Target, a CopG family ribbon-helix-helix protein from Xenorhabdus: MTQDKHVRRSRLPRGMASKNPVMMRLSDDEYEELNVIAIRESRSMSSMARIIYLNAVKIALDGHVRCSNLPRRDRSKNKLVAMRLSNVELAELYLIAEREDRPISNMARILYLSSVENFR

Starting binder, a nanobody of 115 residues: QVQLQESGGGLVQPGGSLRLSCAASGSISSFRTVGWYRQPPGKQREWVATISRKGLTAYADSVKGRFAISRDNAKNTVYLQMNDLKPEDTAVYYCNARSSTRESWGQGTQVTVSS

The two are predicted to dock like this:
């Protein structure tokens, strides 16, 4: 009655855990590409950015793939995109950022850019 | 279905130390990450420290340099060594284990830092 149900349902509400905004800067071209993908997938830009980003995190954590050498094209002012990460997702970002010796926002952008091609 | 059980909490004076344990009912190496989270009184749960399958570690800024996470695969246990404890570290501490598709939480252990 209590323990089996408790074990199967021992997660905290996701809304309470999903309050860690992580900002990344995209070029105008990168931002527009995200917008096109987000519209196609019927998602907000923030939600789509998070999905693309998380796909890269899975690869970086499991396969130990270096995420270090993505091209940077900055033709105009940088645009900010916020992603809302759960506490556990934030922990994963910190793990990768520590390994790569990079600031959190910079690491998030690199991870996002490493995966966006898979969504085009 | 892996079960997690925390232990090692208690009452300690400021500046003291405690070691928390998170024992898993199955192989701990099947998880991508294992981490510690805490919920201070009246506040939201917050991340503390995480260790990956390969031994990479990361810490929240508030505990960096004072806490150390480690794992013992033979014992299916993850530890949190907490040094130089402060009243602000008072919280229920939860263990979390996560694979690509599954997530498990323990029931928590109380840590109270009080003079």
């Amino acid at each position: 009655m209590t323990q089996d149900k408790h074990v199967r349902r021992s997660r905290l509400p996701r809304g309470m855990a999903s309050k860690n905004p992580v900002m990344m800067r995209l070029s105008d071209d990168e931002y527009e590409e995200l917008n096109v993908i987000a519209i196609r997938e019927s998602r907000s830009m923030s939600s789509m950015a998070r999905i693309i980003y998380l796909n890269a995190v899975k690869i970086a954590l499991d396969g130990h793939v270096r995420c270090s050498n993505l091209p940077r094209r900055d033709r105009s002012k940088n645009k900010l995109v916020a992603m809302r990460l759960s506490n556990v997702e934030l922990a994963e970002l910190y793990l990768i950022a520590e390994r790569e010796d990079r600031p959190i926002s910079n690491m998030a952008r690199i991870l996002y850019l490493s995966s966006v091609e898979n969504f085009r | 279905q892996v079960q997690l059980q925390e232990s090692g909490g208690g009452l300690v004076q400021p500046g003291g130390s405690l070691r928390l344990s998170c024992a898993a009912s199955g192989s701990i190496s099947s998880f991508r990450t294992v981490g510690w989270y805490r919920q201070p009184p009246g506040k939201q749960r917050e991340w503390v420290a995480t260790i990956s399958r390969k031994g990479l570690t990361a810490y929240a800024d508030s505990v960096k340099g004072r806490f150390a996470i480690s794992r013992d695969n033979a014992k299916n246990t993850v530890y949190l060594q907490m040094n130089d404890l402060k009243p602000e570290d008072t919280a229920v501490y939860y263990c979390n284990a996560r694979s690509s598709t599954r997530e498990s939480w323990g029931q928590g252990t109380q840590v109270t830092v009080s003079s």

The site is mainly helical: one target segment presents Lys58, Leu61 and Asp62, and another runs from Asn87 to Arg99. The nanobody meets the first with Arg32 of CDR1. Along the second it lays framework residues Tyr37, Arg45, Trp47 and Trp105, CDR2 residues Thr50, Leu56 and Ala58, and Arg98 of CDR3. Numbering is sequential along each chain and follows no antibody scheme.

All structures and effects here are computed, with outcomes judged by a prediction model's interface score. Each round mutates the parent, the best design so far.

## Round 1: T57I

What does T57I do in CDR2? Predicted binding is essentially unchanged. The binder's Thr57 only grazes target Leu95 and Glu98, and isoleucine does the same. Extra hydrophobic surface probably earns little when so little is buried. The starting design remains the parent.

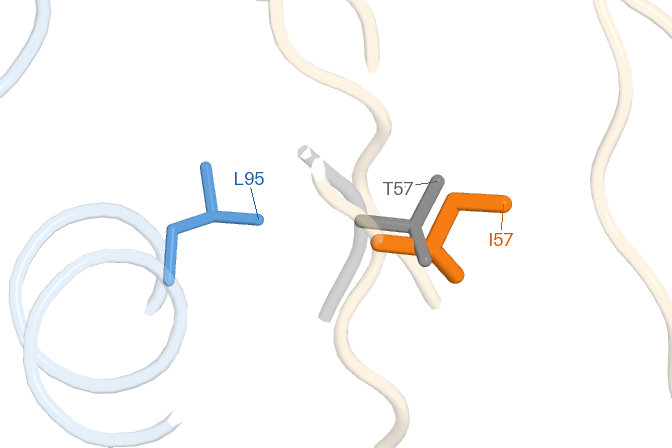
T57I beside target Leu95, with the old side chain in gray, the new one in orange and target residues in blue. In every panel, a dashed line is a polar contact in that particular model; the text goes by what most predictions agree on, which may be fewer bonds.

## Round 2: R98K

How does the CDR3 mutation R98K fare? The modelled interaction gets much weaker, and the mutation is dropped. The binder's Arg98 rests against target Val88 and forms a salt bridge with Glu92, whereas the lysine variant has no reliable docking position. Since the charge is retained, arginine's reach or its flat guanidinium group, with several hydrogen-bond donors, seems to matter.

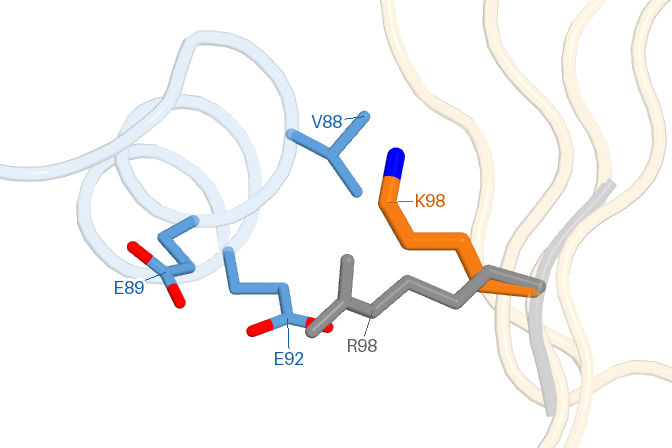
R98K, overlaid on the parent's pose, near target Val88, Glu89 and Glu92.

## Round 3: R32W+R98Y

What happens when two arginines turn aromatic in R32W+R98Y? The variant is far inferior by the score and is not kept. In the parent, Arg32 lies against target Lys58, Leu61 and Asp62, pairing its charge with the last. Neither that salt bridge nor the one to target Glu92 is possible with neutral rings, and the model cannot place the binder with confidence. Round 2 makes position 98 a suspect, but the two effects are not separated.

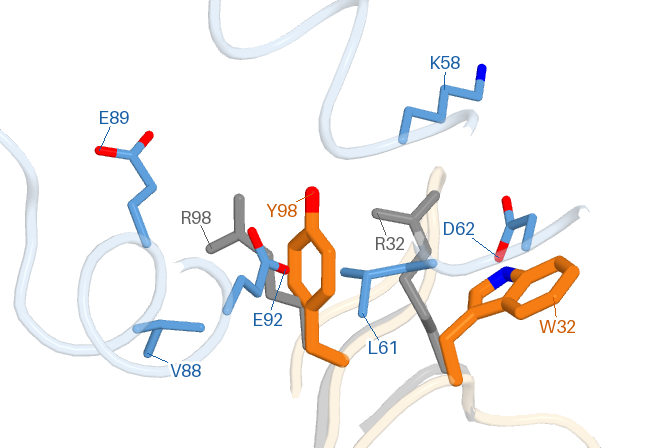
R32W+R98Y, superimposed on the parent's pose, with target Lys58, Leu61, Asp62, Val88 and Glu92.

## Round 4: A58F

What follows from A58F in CDR2? It is predicted to be very harmful, so the parent stands. The binder's Ala58 sets its methyl group against target Tyr94 and Leu95. With phenylalanine no convincing complex emerges, plausibly because the surfaces are too close here to admit a ring.

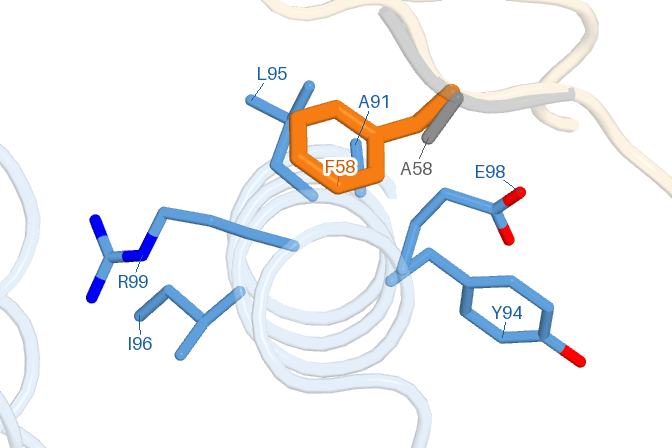
A58F, laid over the parent's pose, among target Ala91, Tyr94, Leu95 and Glu98.

## Round 5: K54N+Y59T

How does the CDR2 pair K54N+Y59T compare? It is predicted to be harmless but no real help, and is left behind. The binder's Lys54 brushes target His64, while asparagine brushes Leu61. Its Tyr59 skims target Tyr94, while threonine makes no lasting contact. Both positions appear too peripheral to contribute much.

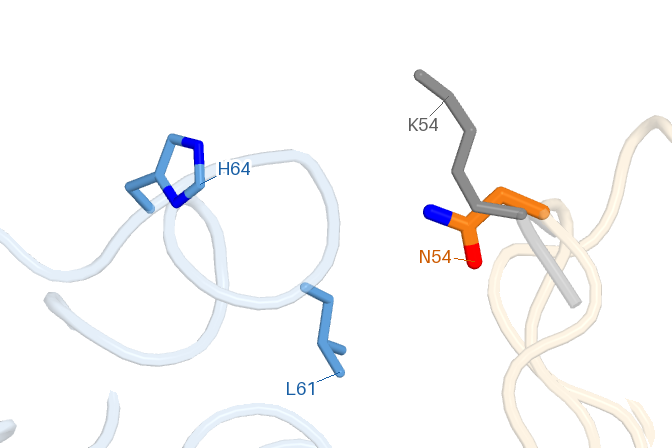
K54N near target Leu61 and His64.

## Round 6: A58V

What is the effect of A58V? Predicted binding is sharply reduced, and alanine stays. Valine adds just two methyl groups to the side chain facing target Tyr94 and Leu95, yet the binder's placement becomes uncertain. Taken with phenylalanine, this suggests that even modest extra bulk is hard to fit.

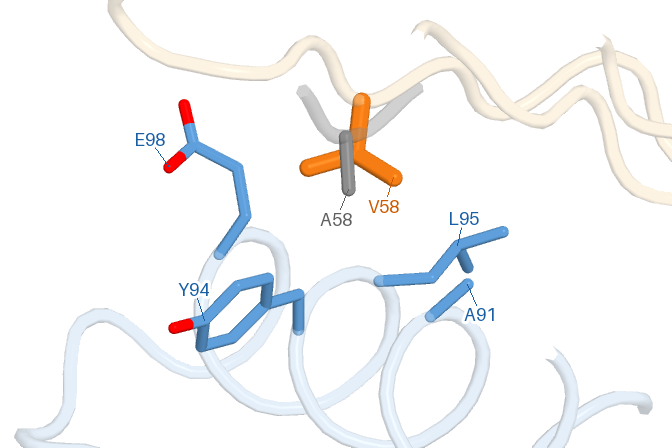
A58V with target Ala91, Tyr94, Leu95 and Glu98.

## Round 7: R32N+S52W

Where does R32N+S52W lead? The modelled interaction gets far weaker, and neither mutation is retained. Asparagine is too short and neutral to reproduce the binder's Arg32 salt bridge to target Asp62. Tryptophan adds great bulk in CDR2, where Ser52 only just reaches target Leu95. Either could explain why no dependable pose is found.

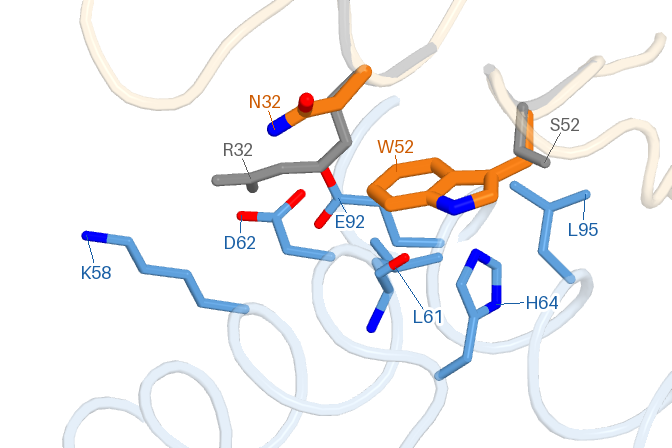
R32N+S52W, overlaid on the parent's pose, near target Lys58, Leu61, Asp62 and Leu95.

## Round 8: R32K+S52T

And R32K+S52T, at the same positions? This pair too is greatly inferior by the score, leaving the parent in place. Lysine keeps the charge opposite target Asp62, and threonine adds only a methyl near target Leu95, but the model settles on no trustworthy arrangement. Lysine's narrower tip or threonine's branch might be responsible. Chemical similarity evidently guarantees little.

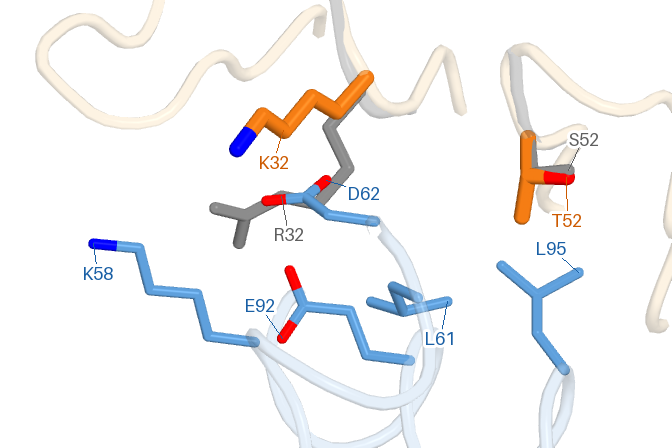
R32K+S52T, superimposed on the parent's pose, with target Lys58, Leu61, Asp62 and Leu95.

## Round 9: S52D

What does S52D do alone? Predicted binding is improved, and this variant becomes the parent. Aspartate touches target Leu95 as lightly as serine did. Elsewhere, the binder's Leu56 gains packing against Leu95, while its Arg32 loses the salt bridge to target Asp62. These contacts do not clearly explain the gain, though a subtle adjustment of CDR2 is possible.

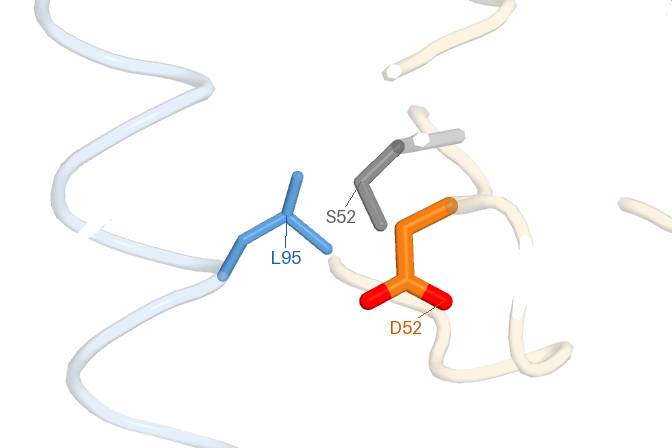
S52D beside target Leu95.

## Round 10: T50I

How does T50I play out in CDR2? The modelled interaction gets stronger, so isoleucine joins Asp52 in the new parent. In the previous parent, Thr50 packs only against target Leu95, whereas Ile50 spans Ala91, Glu92 and Leu95. The pose shifts, and the binder's Arg32 regains its salt bridge to target Asp62. Replacing a hydroxyl with more hydrocarbon probably suits a patch formed by alanine, leucine and the nonpolar stem of glutamate.

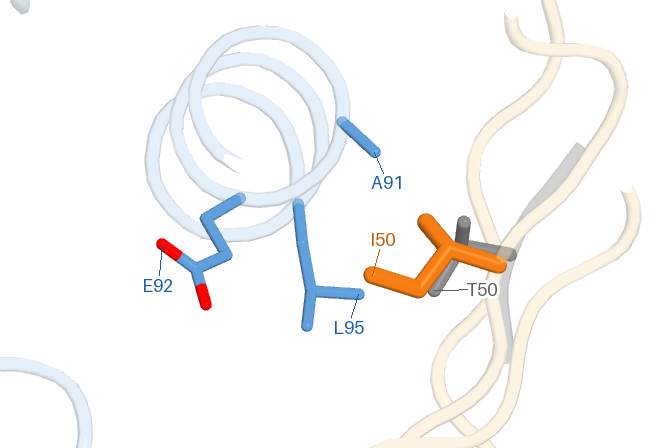
T50I with target Ala91, Glu92 and Leu95.

## Round 11: A58F+Y59F

What does A58F+Y59F do to this parent? Predicted binding is greatly reduced, and the pair is discarded. The binder's Ala58 contacts target Tyr94, and Phe58 reaches both Tyr94 and Glu98, while position 59 loses its faint touch on Tyr94. The nanobody shifts: its Thr33 now meets target Leu61 and hydrogen-bonds to Glu92, and its Arg53 forms a salt bridge with target Asp62. New contacts therefore need not mean a better fit. Bulk at position 58 is the likelier cause, given rounds 4 and 6.

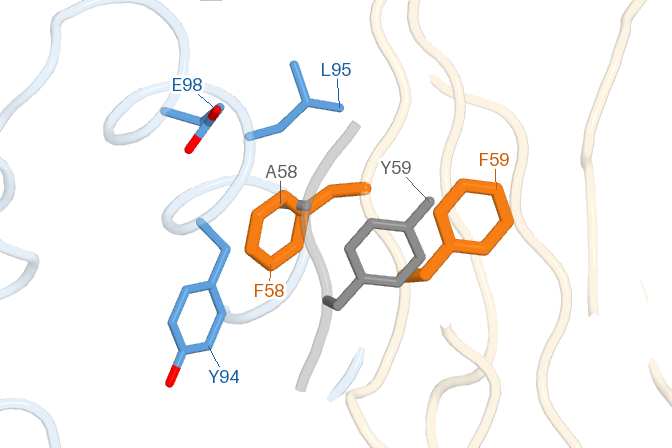
A58F+Y59F near target Tyr94, Leu95 and Glu98.

## Round 12: I50H

How does I50H compare? It is predicted to be strongly harmful, and isoleucine is retained. The binder's Ile50 fits against target Ala91, Glu92 and Leu95, but the histidine variant cannot be docked reliably. A rigid, polar ring is probably a poor match for this largely nonpolar patch.

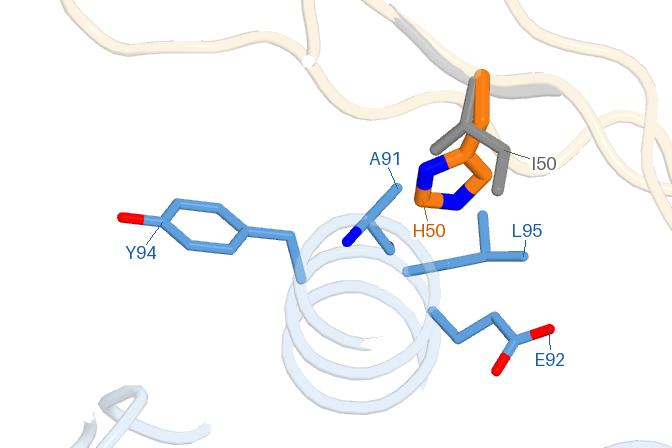
I50H, laid over the parent's pose, with target Ala91, Glu92, Tyr94 and Leu95.

## Round 13: R32W+L56N

What comes of R32W+L56N? The variant is superior by the score and takes over as parent. The binder's Arg32 had packed against target Leu61 and formed a salt bridge with Asp62. Trp32 covers Lys58, Leu61 and Asp62 and hydrogen-bonds to Asp62, as its indole NH allows. The binder's Leu56 had contacted target Leu95, Glu98 and Arg99, while Asn56 keeps only Arg99, and the pose shifts. A broad ring may suit the first patch and a polar amide the charged edge of the second, but this round cannot divide the credit.

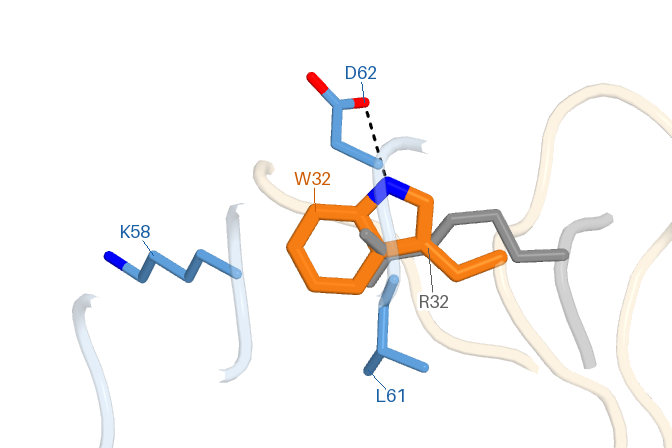
R32W with target Lys58, Leu61 and Asp62.

## Round 14: W32K+I50T

What is the result of W32K+I50T? The modelled interaction gets markedly weaker, so the parent is kept. Lys32 makes a salt bridge with target Asp62 but gives up tryptophan's packing, and Thr50 only skims target Ala91 and Leu95. As the pose moves, the binder's Tyr37 loses target Ala91 and its Trp47 loses target Leu90. Reversing round 10 probably contributes, though lysine's share is unknown. The new charge pair does not appear to repay the lost packing.

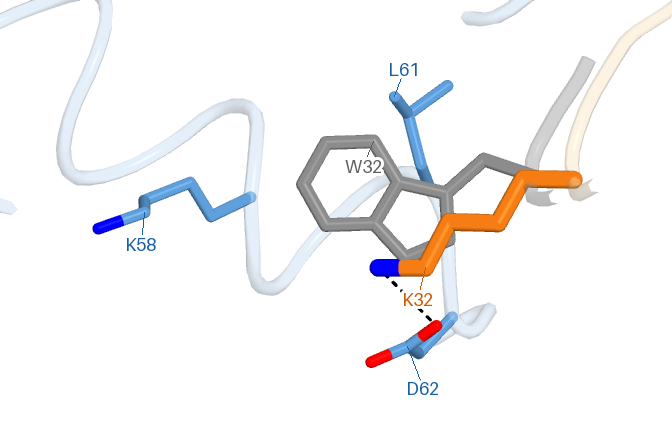
W32K near target Lys58, Leu61 and Asp62.

## Round 15: I50Y+N96W

How does the nanobody respond to I50Y+N96W? Predicted binding is heavily reduced, and both mutations are set aside. Tyrosine replaces the isoleucine lying on target Ala91, Glu92 and Leu95, and tryptophan replaces a CDR3 asparagine that barely reaches target Val88. No credible pose results. Crowding by either ring is plausible, and trouble at position 50 would agree with the histidine result.

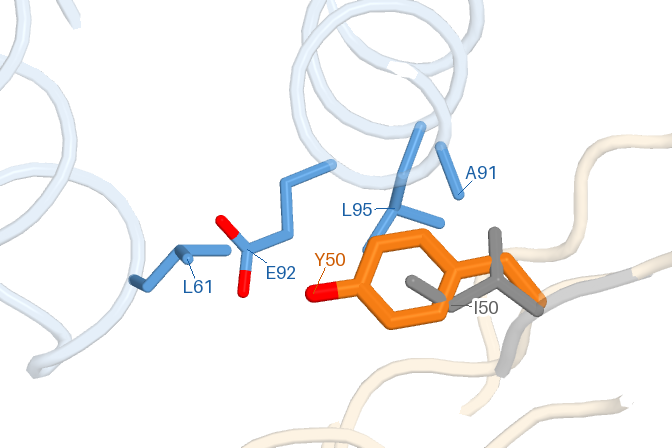
I50Y, overlaid on the parent's pose, with target Leu61, Ala91, Glu92 and Leu95.

## Round 16: W32R

What does the reversion W32R do? Predicted binding is about the same, and the parent keeps Trp32. In place of tryptophan's broad packing and hydrogen bond, arginine lies against target Lys58, hydrogen-bonds to its backbone and forms a salt bridge with Asp62. The binder's Gln44 also loses contact with Lys19 in a target loop. The two side chains seem to be comparable solutions, which points indirectly to L56N as the main source of the gain in round 13.

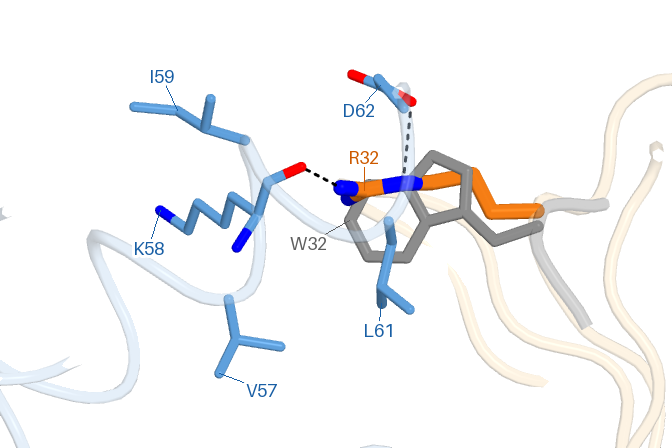
W32R with target Lys58, Leu61 and Asp62.

## What the target favors

The best design overall comes from round 13 and carries R32W+T50I+S52D+L56N. It is far superior to the start by the score, and its interface is modelled with confidence.

Final sequence: QVQLQESGGGLVQPGGSLRLSCAASGSISSFWTVGWYRQPPGKQREWVAIIDRKGNTAYADSVKGRFAISRDNAKNTVYLQMNDLKPEDTAVYYCNARSSTRESWGQGTQVTVSS

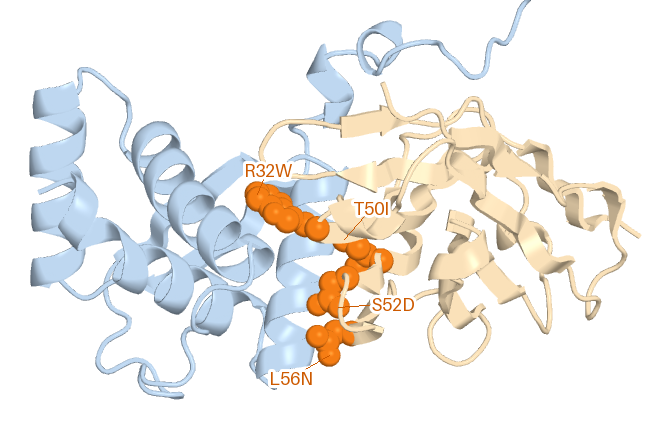
The final complex, with the target in pale blue, the binder in pale orange and the side chains that differ from the start as orange spheres.

The predictions favor a close fit along the target helix bearing Val88, Ala91, Tyr94 and Leu95. The binder's Tyr37, Trp47 and Trp105 supply aromatic packing there, and its Arg45 has a backbone hydrogen bond to target Asn87, although none of these was varied. Binder position 50 does best with an aliphatic side chain, isoleucine, against target Ala91, Glu92 and Leu95. Position 58 should stay as small as alanine, and position 98 should keep arginine to pair with target Glu92.

At binder position 32, the predictions accept tryptophan or arginine, each combining packing with a polar bond to target Asp62. They favor aspartate at position 52, which ends up packed against target Leu95, for reasons that remain unclear. Asparagine at position 56, beside target Arg99, is probably helpful. Positions 54, 57 and 59 tolerate some change but show no benefit.

The predictions argue against extra bulk at binder position 58, rings at 50 and lysine at 98. Lysine or asparagine at 32, tryptophan or threonine at 52, and tryptophan at 96 also warrant caution, though each was tested only alongside another mutation.